# Binding a Sulfuracidifex iron-molybdenum cofactor biosynthesis domain protein

The surface covered by the binder is mostly helical, with exposed aromatic and aliphatic side chains bordered by lysines and arginines. It belongs to a dinitrogenase iron-molybdenum cofactor biosynthesis domain-containing protein from Sulfuracidifex.

Target sequence: MICTTVDKDMRIQVFSKGELMILYDPEKKEVVYKEDNVALKSKARRPEATKECIKLKADTILGAHGSFCFPSFMMGRKAGKKLIYADPGTPVFEVKGKEVTISEVLYSSFTAMKERLTEHHT

Starting design, an 88-residue minibinder with four helices: DELEEAFKKLIKKADKEKGFENDPPLMADALVFLFKAFAKWAKKNGGGGKMKEIVDDYLDALDELDFDDEVERELFEALKEALEKLVQ

In silico complex, binder last:
């Protein structure tokens, strides 16, 4: 079972933006859980989404590129989950994830901070 | 810009040290380096209040982690202390 966040077209999105949280069975190609992404109401969206995926008992957590800041990575790792990522906008039914590495964690942290600090620049 | 250069240096180091993602002390050091670069930039550009908000949110997220390993707990306490000092 893969837990991820998607838009209304079932395309993966970063944990901080995805409208829906889903649990996807890649063997059956079925979505077995679909609800609003409650993490969007949190101050710490990426870690909250990761916590919800763990509560759903997913064995794999998939985040669009930029989803795995360090607390999210550590939560998933300590829960024994496989952590993978792919490009935002990829249809969830077509996704082949890459293993989350430190480069992905650093990228996620860098982009989130840069956007928050330089938001008024164009 | 200087943030992009700091990030590129960090990624080059991470790529050279295979297994880096499986070593929380090295990962925490990388994060401290990244936060230092952003704090330095924010200080020059008047973003200190925003930087403190970002750090506070990050610290709140770290407090949600459950550490039953003494080494990991000490590591995360050291990380929290380093981040708090950056925004004083």

All structures and effects on binding described here come from computation, not experiment. Every edit is to the binder, and each variant is built on and compared with the best design so far.

## F38I and D68W

Binder F38, in helix 2, rests against target F110, M113, K114 and L117, while loop residue D68 grazes target K78. Changing them to isoleucine and tryptophan is predicted to destabilize the complex greatly. No reliable binding arrangement emerges. Isoleucine may cover less surface than the ring, but the bulky tryptophan could also be responsible.

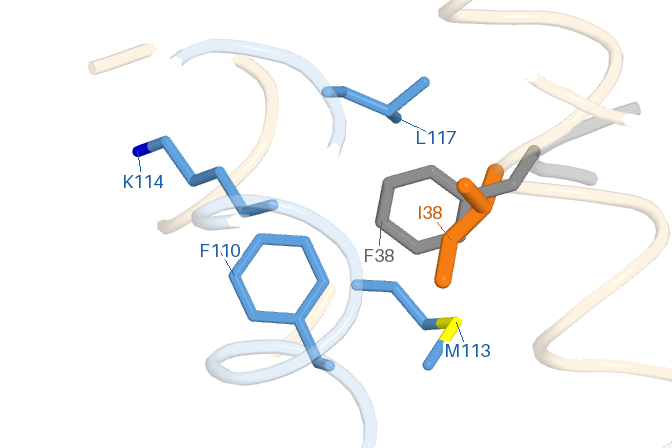
F38I beside target F110, M113, K114 and L117, with the old side chain gray, the new one orange and target residues blue. In every panel, a dashed line is a polar contact in that particular model; a bond that most other predictions lack is treated as absent in the text.

## E4R and I11T

In helix 1, E4 touches target F110 and forms a salt bridge with K114, and I11 lies against target S103 and L106. A large predicted destabilization follows these edits, and the binder's placement becomes uncertain. Arginine facing lysine and a less hydrophobic residue at 11 are both plausible causes.

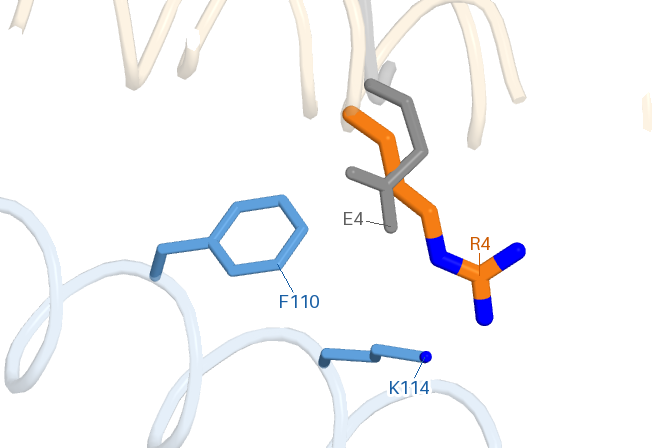
E4R with target F110 and K114.

## A14V and F20Y

Both positions lie in the loop after helix 1. A14 only brushes target I102, S103 and L106, and F20 contacts I102. This pair is predicted to stabilize the complex, and the variant becomes the best design so far.

V14 now nestles against target I102 and L106, Y20 meets T101, and binder L26 gains contact with I102. Valine probably fills space that alanine leaves open, although its contribution cannot be separated from tyrosine's.

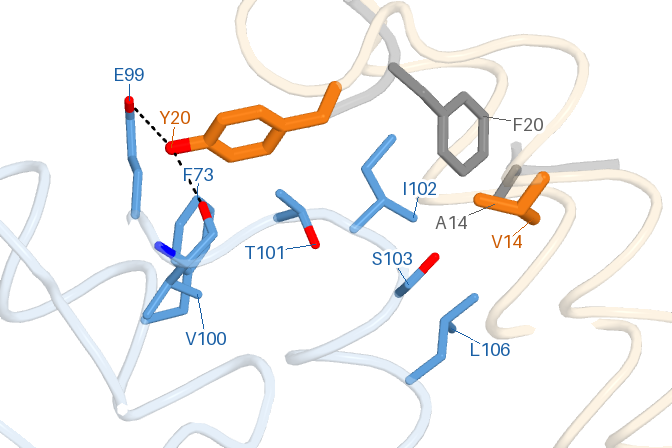
A14V and F20Y near target T101, I102, S103 and L106.

## M27W and Y58I

M27, in helix 2, sits among target F70, F73, I102 and V105. Y58, in helix 3, covers target F70 and P71. The variant is predicted to be strongly destabilizing and has no dependable docked structure. A rigid indole may not fit where methionine bends, and isoleucine may match the F70 surface poorly.

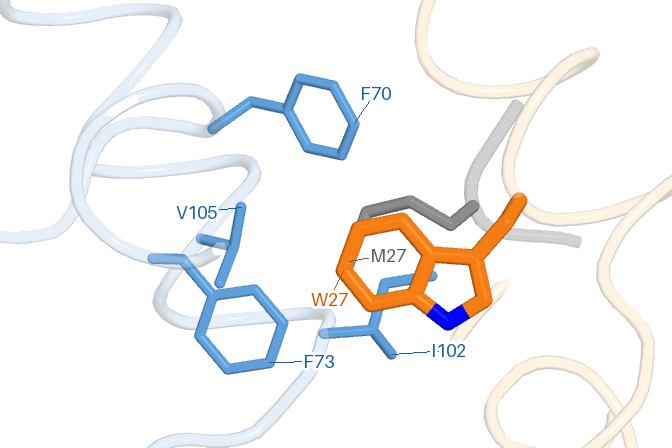
M27W among target F70, F73, I102 and V105.

## F35I and F38I

In helix 2, F35 touches target M113, as does F38 within its broader patch. Replacing both with isoleucine is predicted to destabilize the complex severely, leaving the binding mode unresolved. Beta-branched side chains favor helices less and have a shorter reach, and either property could matter here.

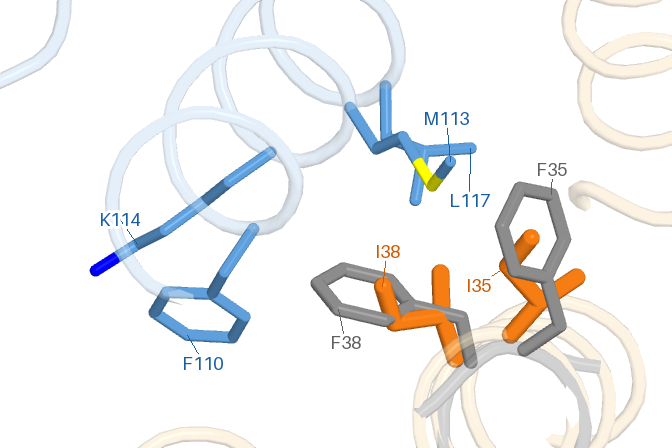
F35I and F38I facing target F110, M113, K114 and L117.

## V14A and Y20M

These edits restore alanine where V14 contacts target I102 and L106, and put methionine where Y20 meets T101. The complex is predicted to be destabilized.

A14 makes only glancing contact, while M20 reaches I102. Binder E21 gains contacts with target F73, T101 and I102, but L26 loses I102, L31 loses L106, and the salt bridge from D1 to K114 disappears. This suggests that the valine and tyrosine pair supports packing beyond the loop.

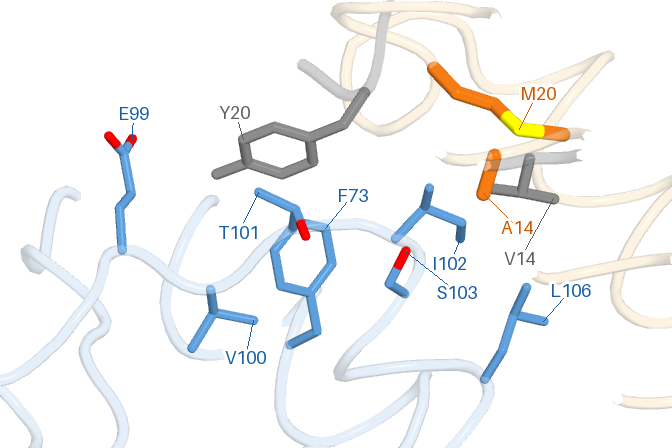
V14A and Y20M near target T101, I102 and L106.

## E21Y and Y58F

Loop residue E21 has no persistent target contact, and Y58 lies on target F70 and P71. With tyrosine at 21 and phenylalanine at 58, the predicted destabilization is large and no trustworthy pose is found. The contacts do not explain this: Y58F removes only a hydroxyl, and E21Y changes a residue with little to lose at the interface.

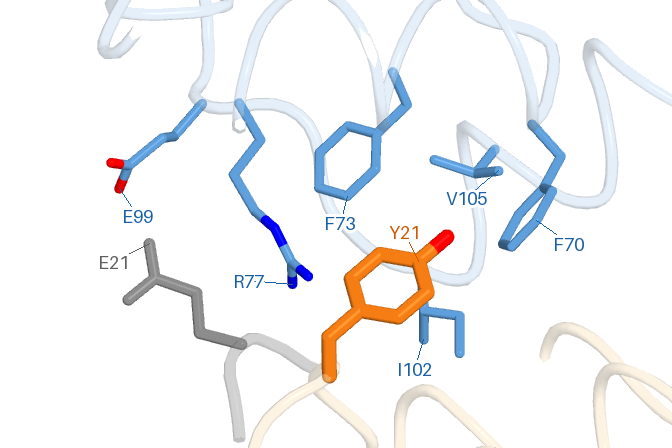
E21Y near target F70, F73, R77 and I102.

## F7I and W41Q

F7, in helix 1, spans target L106, Y107 and F110. W41, in helix 2, contacts target L117 and T118. Exchanging these rings is predicted to destabilize the complex sharply, and the binder cannot be placed with confidence. Losing flat packing surfaces at separate sites is a likely cause.

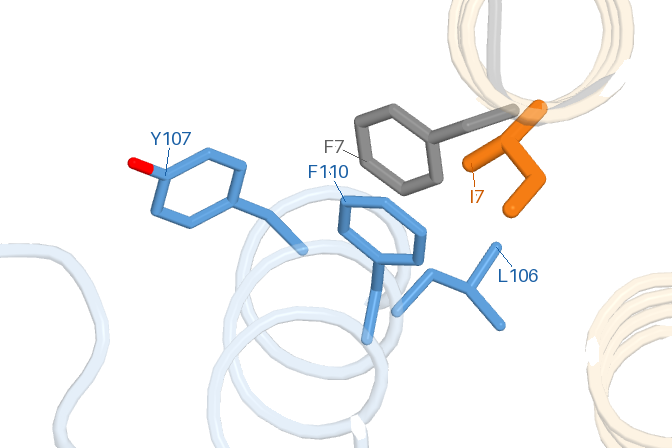
F7I against target L106, Y107 and F110.

## E4R and F38W

E4 touches target F110 and pairs with K114, and F38 packs against both, along with M113 and L117. Arginine and tryptophan here are predicted to destabilize the complex greatly.

W38 keeps the same neighbors, but R4 puts a positive charge near K114. Binder D1 also loses its bridge to that lysine, and I11 loses target S103. Repulsion would fit both E4R variants, though tryptophan's bulk may contribute here.

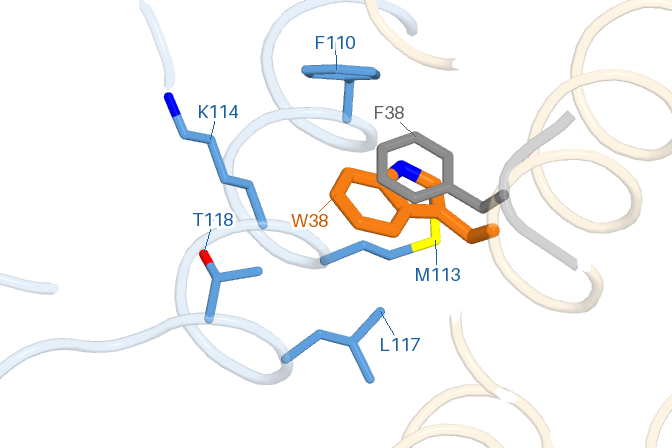
F38W beside target F110, M113, K114 and L117.

## L3Q and L79E

L3, in helix 1, contacts target F110, and L79, in helix 4, contacts target F70. These polar replacements are predicted to be highly destabilizing. Q3 scarcely reaches F110, and E79 has no lasting target contact. Exposed phenylalanines probably prefer nonpolar partners, and glutamate may also disturb the binder's own packing.

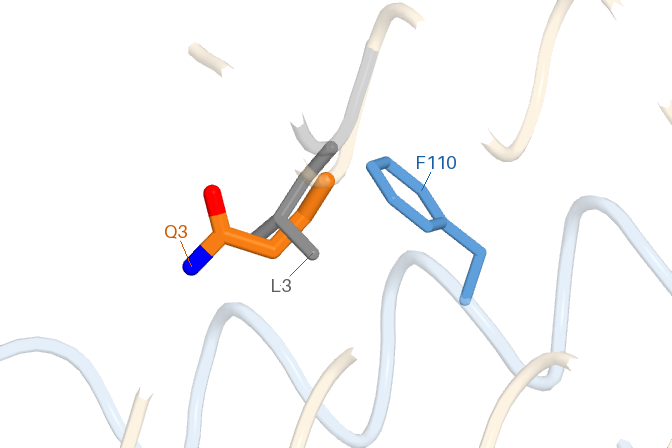
L3Q next to target F110.

## D1A and Y20L

The N-terminal D1 forms a salt bridge with target K114, and Y20 touches target T101. Alanine and leucine in their place are predicted to destabilize the complex. A1 makes no steady contact, and L20 only skims target I102. The cost could come from the lost charge pair, the lost ring or both.

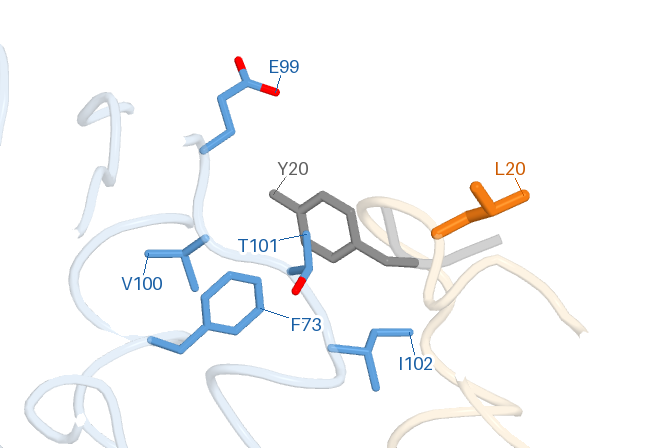
Y20L near target T101 and I102.

## F7H and L10V

F7 covers target L106, Y107 and F110, and L10, a helical turn away, touches L106. Predicted stability is essentially unchanged by these edits, and the best design so far stays in place.

H7 retains Y107 and F110, and V10 retains L106, although binder D15 loses its hydrogen bond to target S103 and L34 loses S109. Histidine's flat ring may stand in adequately for phenylalanine's.

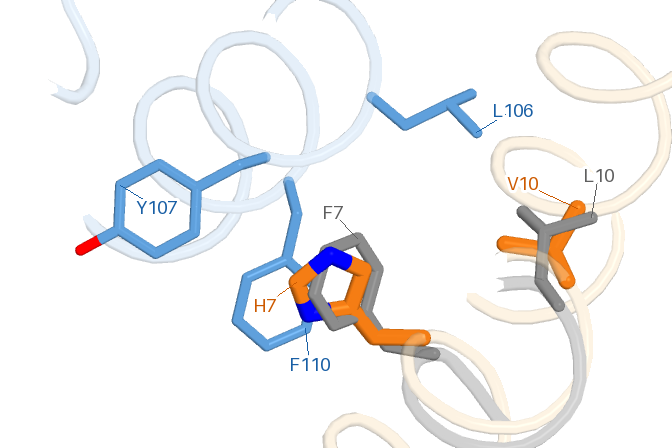
F7H and L10V with target L106, Y107 and F110.

## K50L and L65V

K50, in helix 3, lies against target L117, while L65, in the following loop, contacts target M74 and M75. Leucine at 50 and valine at 65 are predicted to stabilize the complex greatly, making this the best design so far.

L50 reaches target H120 as well as L117, and V65 keeps both methionines. Binder A61 gains contact with target P47, while D66 loses a backbone hydrogen bond to K78. Leucine plausibly suits the nonpolar L117 better than lysine does, and valine may let helix 3 settle closer. Neither edit is tested alone.

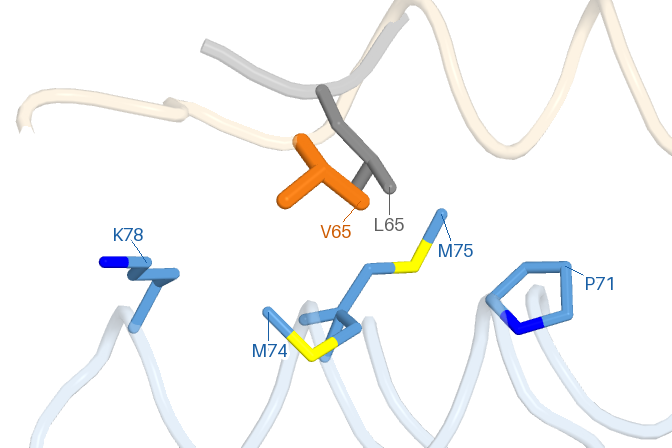
L65V near target P71, M74, M75 and K78.

## F7L and D66G

F7 lies across target L106, Y107 and F110, and loop residue D66 lightly touches target K78. The variant is predicted to destabilize the complex substantially.

L7 keeps its neighbors, and G66 still grazes K78. Binder I11 loses target S103 and L106, while V65 gains P71 and K78, and L79 gains F70. Helix 1 may seat differently without a ring at 7, or glycine may loosen the loop.

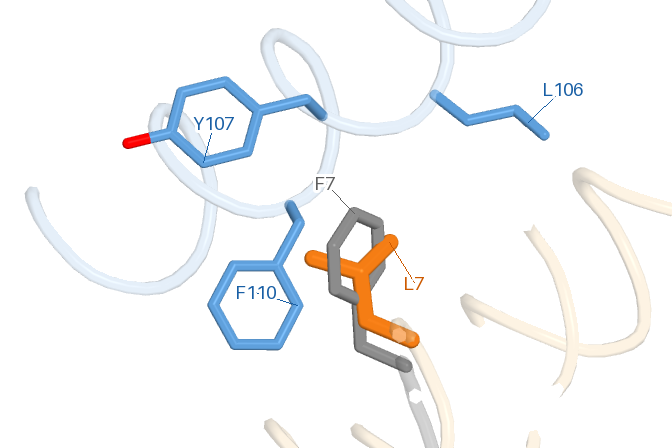
F7L against target L106, Y107 and F110.

## M27Q and A61L

M27 now contacts target F70, I102 and V105, and A61, in helix 3, touches target P47 and P71. Glutamine and leucine here are predicted to destabilize the complex.

Q27 keeps only I102, while L61 adds M75. Binder E21 moves onto target T101 and I102, but V14 and L26 lose I102, and L31 loses L106. A polar amide probably fits this hydrophobic site poorly, and any benefit from the leucine is outweighed.

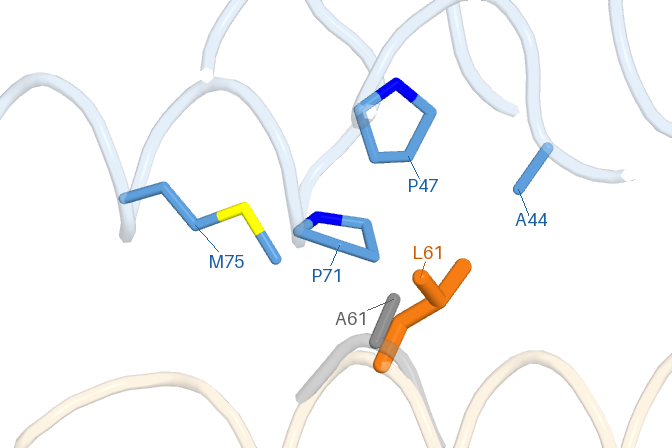
A61L near target P47, P71 and M75.

## L3A and P24L

L3 rests on target F110, whereas P24, in helix 2, has no steady partner on the target. These edits bring a large predicted destabilization.

A3 hardly touches F110. L24 reaches target M74 and R77, but binder L34 loses S109 and M113, and I54 also loses M113. New contact at the edge may come at the expense of central packing, and shortening L3 may add to the cost.

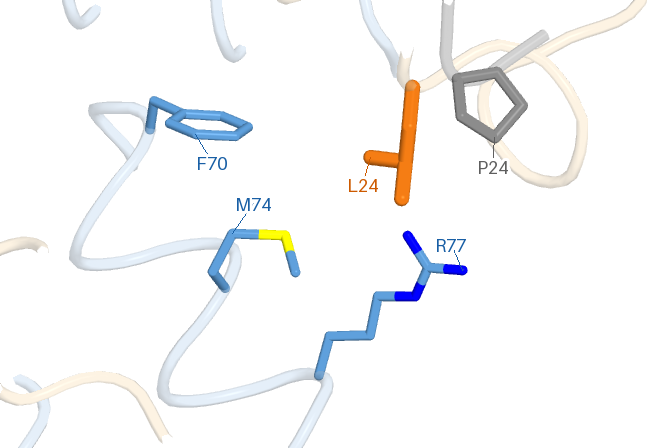
P24L near target F70, M74 and R77.

## F7L and M27Q

F7 covers target L106, Y107 and F110, and M27 contacts target F70, I102 and V105. Combining these edits is predicted to destabilize the complex strongly.

L7 loses L106, and Q27 again keeps only I102. Binder V14 gains L106 and E21 gains T101 and I102, but I11 loses L106, L26 loses I102 and F38 loses K114. The likeliest reading is that both hydrophobic sites are less well filled.

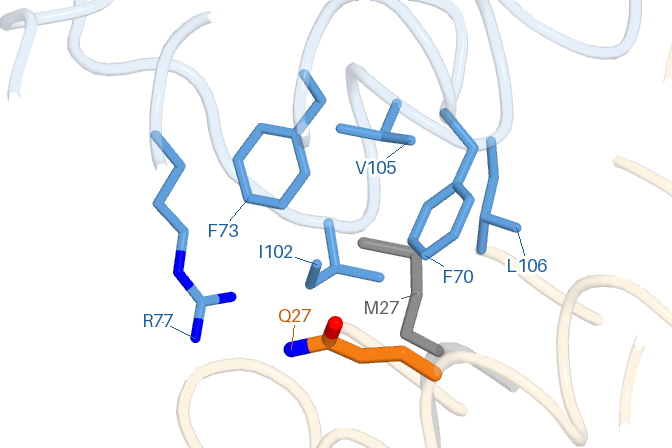
M27Q among target F70, I102 and V105.

## The final design

The best design overall carries A14V, F20Y, K50L and L65V: DELEEAFKKLIKKVDKEKGYENDPPLMADALVFLFKAFAKWAKKNGGGGLMKEIVDDYLDALDEVDFDDEVERELFEALKEALEKLVQ

Its complex is predicted to be far more stable than the starting one, and the interface is modelled with confidence. In this structure, binder Y20 lies against target F73, M74 and R77, so its placement varies between models.

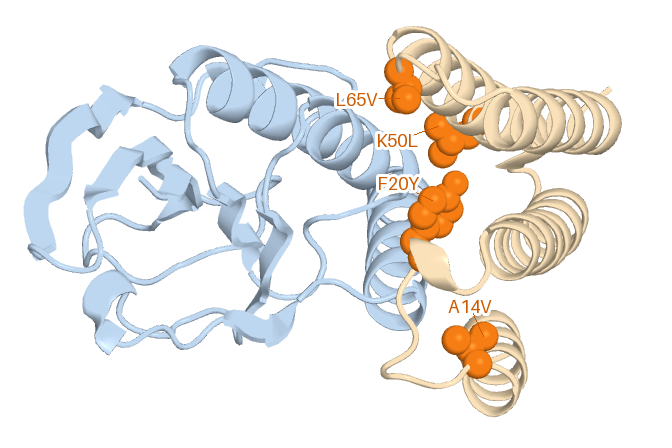
The whole final complex, with the target pale blue, the binder pale orange and side chains that differ from the start as orange spheres.

## What this target wants from a binder

The predictions favor continuous nonpolar cover over the target helix running from I102 to H120. Binder L3, F7, I11, L34 and F38 supply much of it, with V14 at one end and L50 at the other. A flat ring appears to suit position 7, where histidine is tolerated alongside L10V, and phenylalanine remains the preferred residue at 38. Around target F70, P71, M74 and M75, the favored design has flexible, nonpolar M27, aromatic Y20 and Y58, and compact A61 and V65.

At the rim, the predictions favor acidic partners for the target's basic residues: binder D1 and E4 for K114, E53 and D57 for R116, E64 for K51, and E21, D68 and E72 for R77 and K78.

They argue against positive charge near target K114, polar replacements for binder L3, M27 or L79, aliphatic replacements for the rings at 7, 20 and 38, and added bulk that trades central packing for peripheral contacts. Because every variant carries a pair of edits, these preferences for individual positions remain inferences.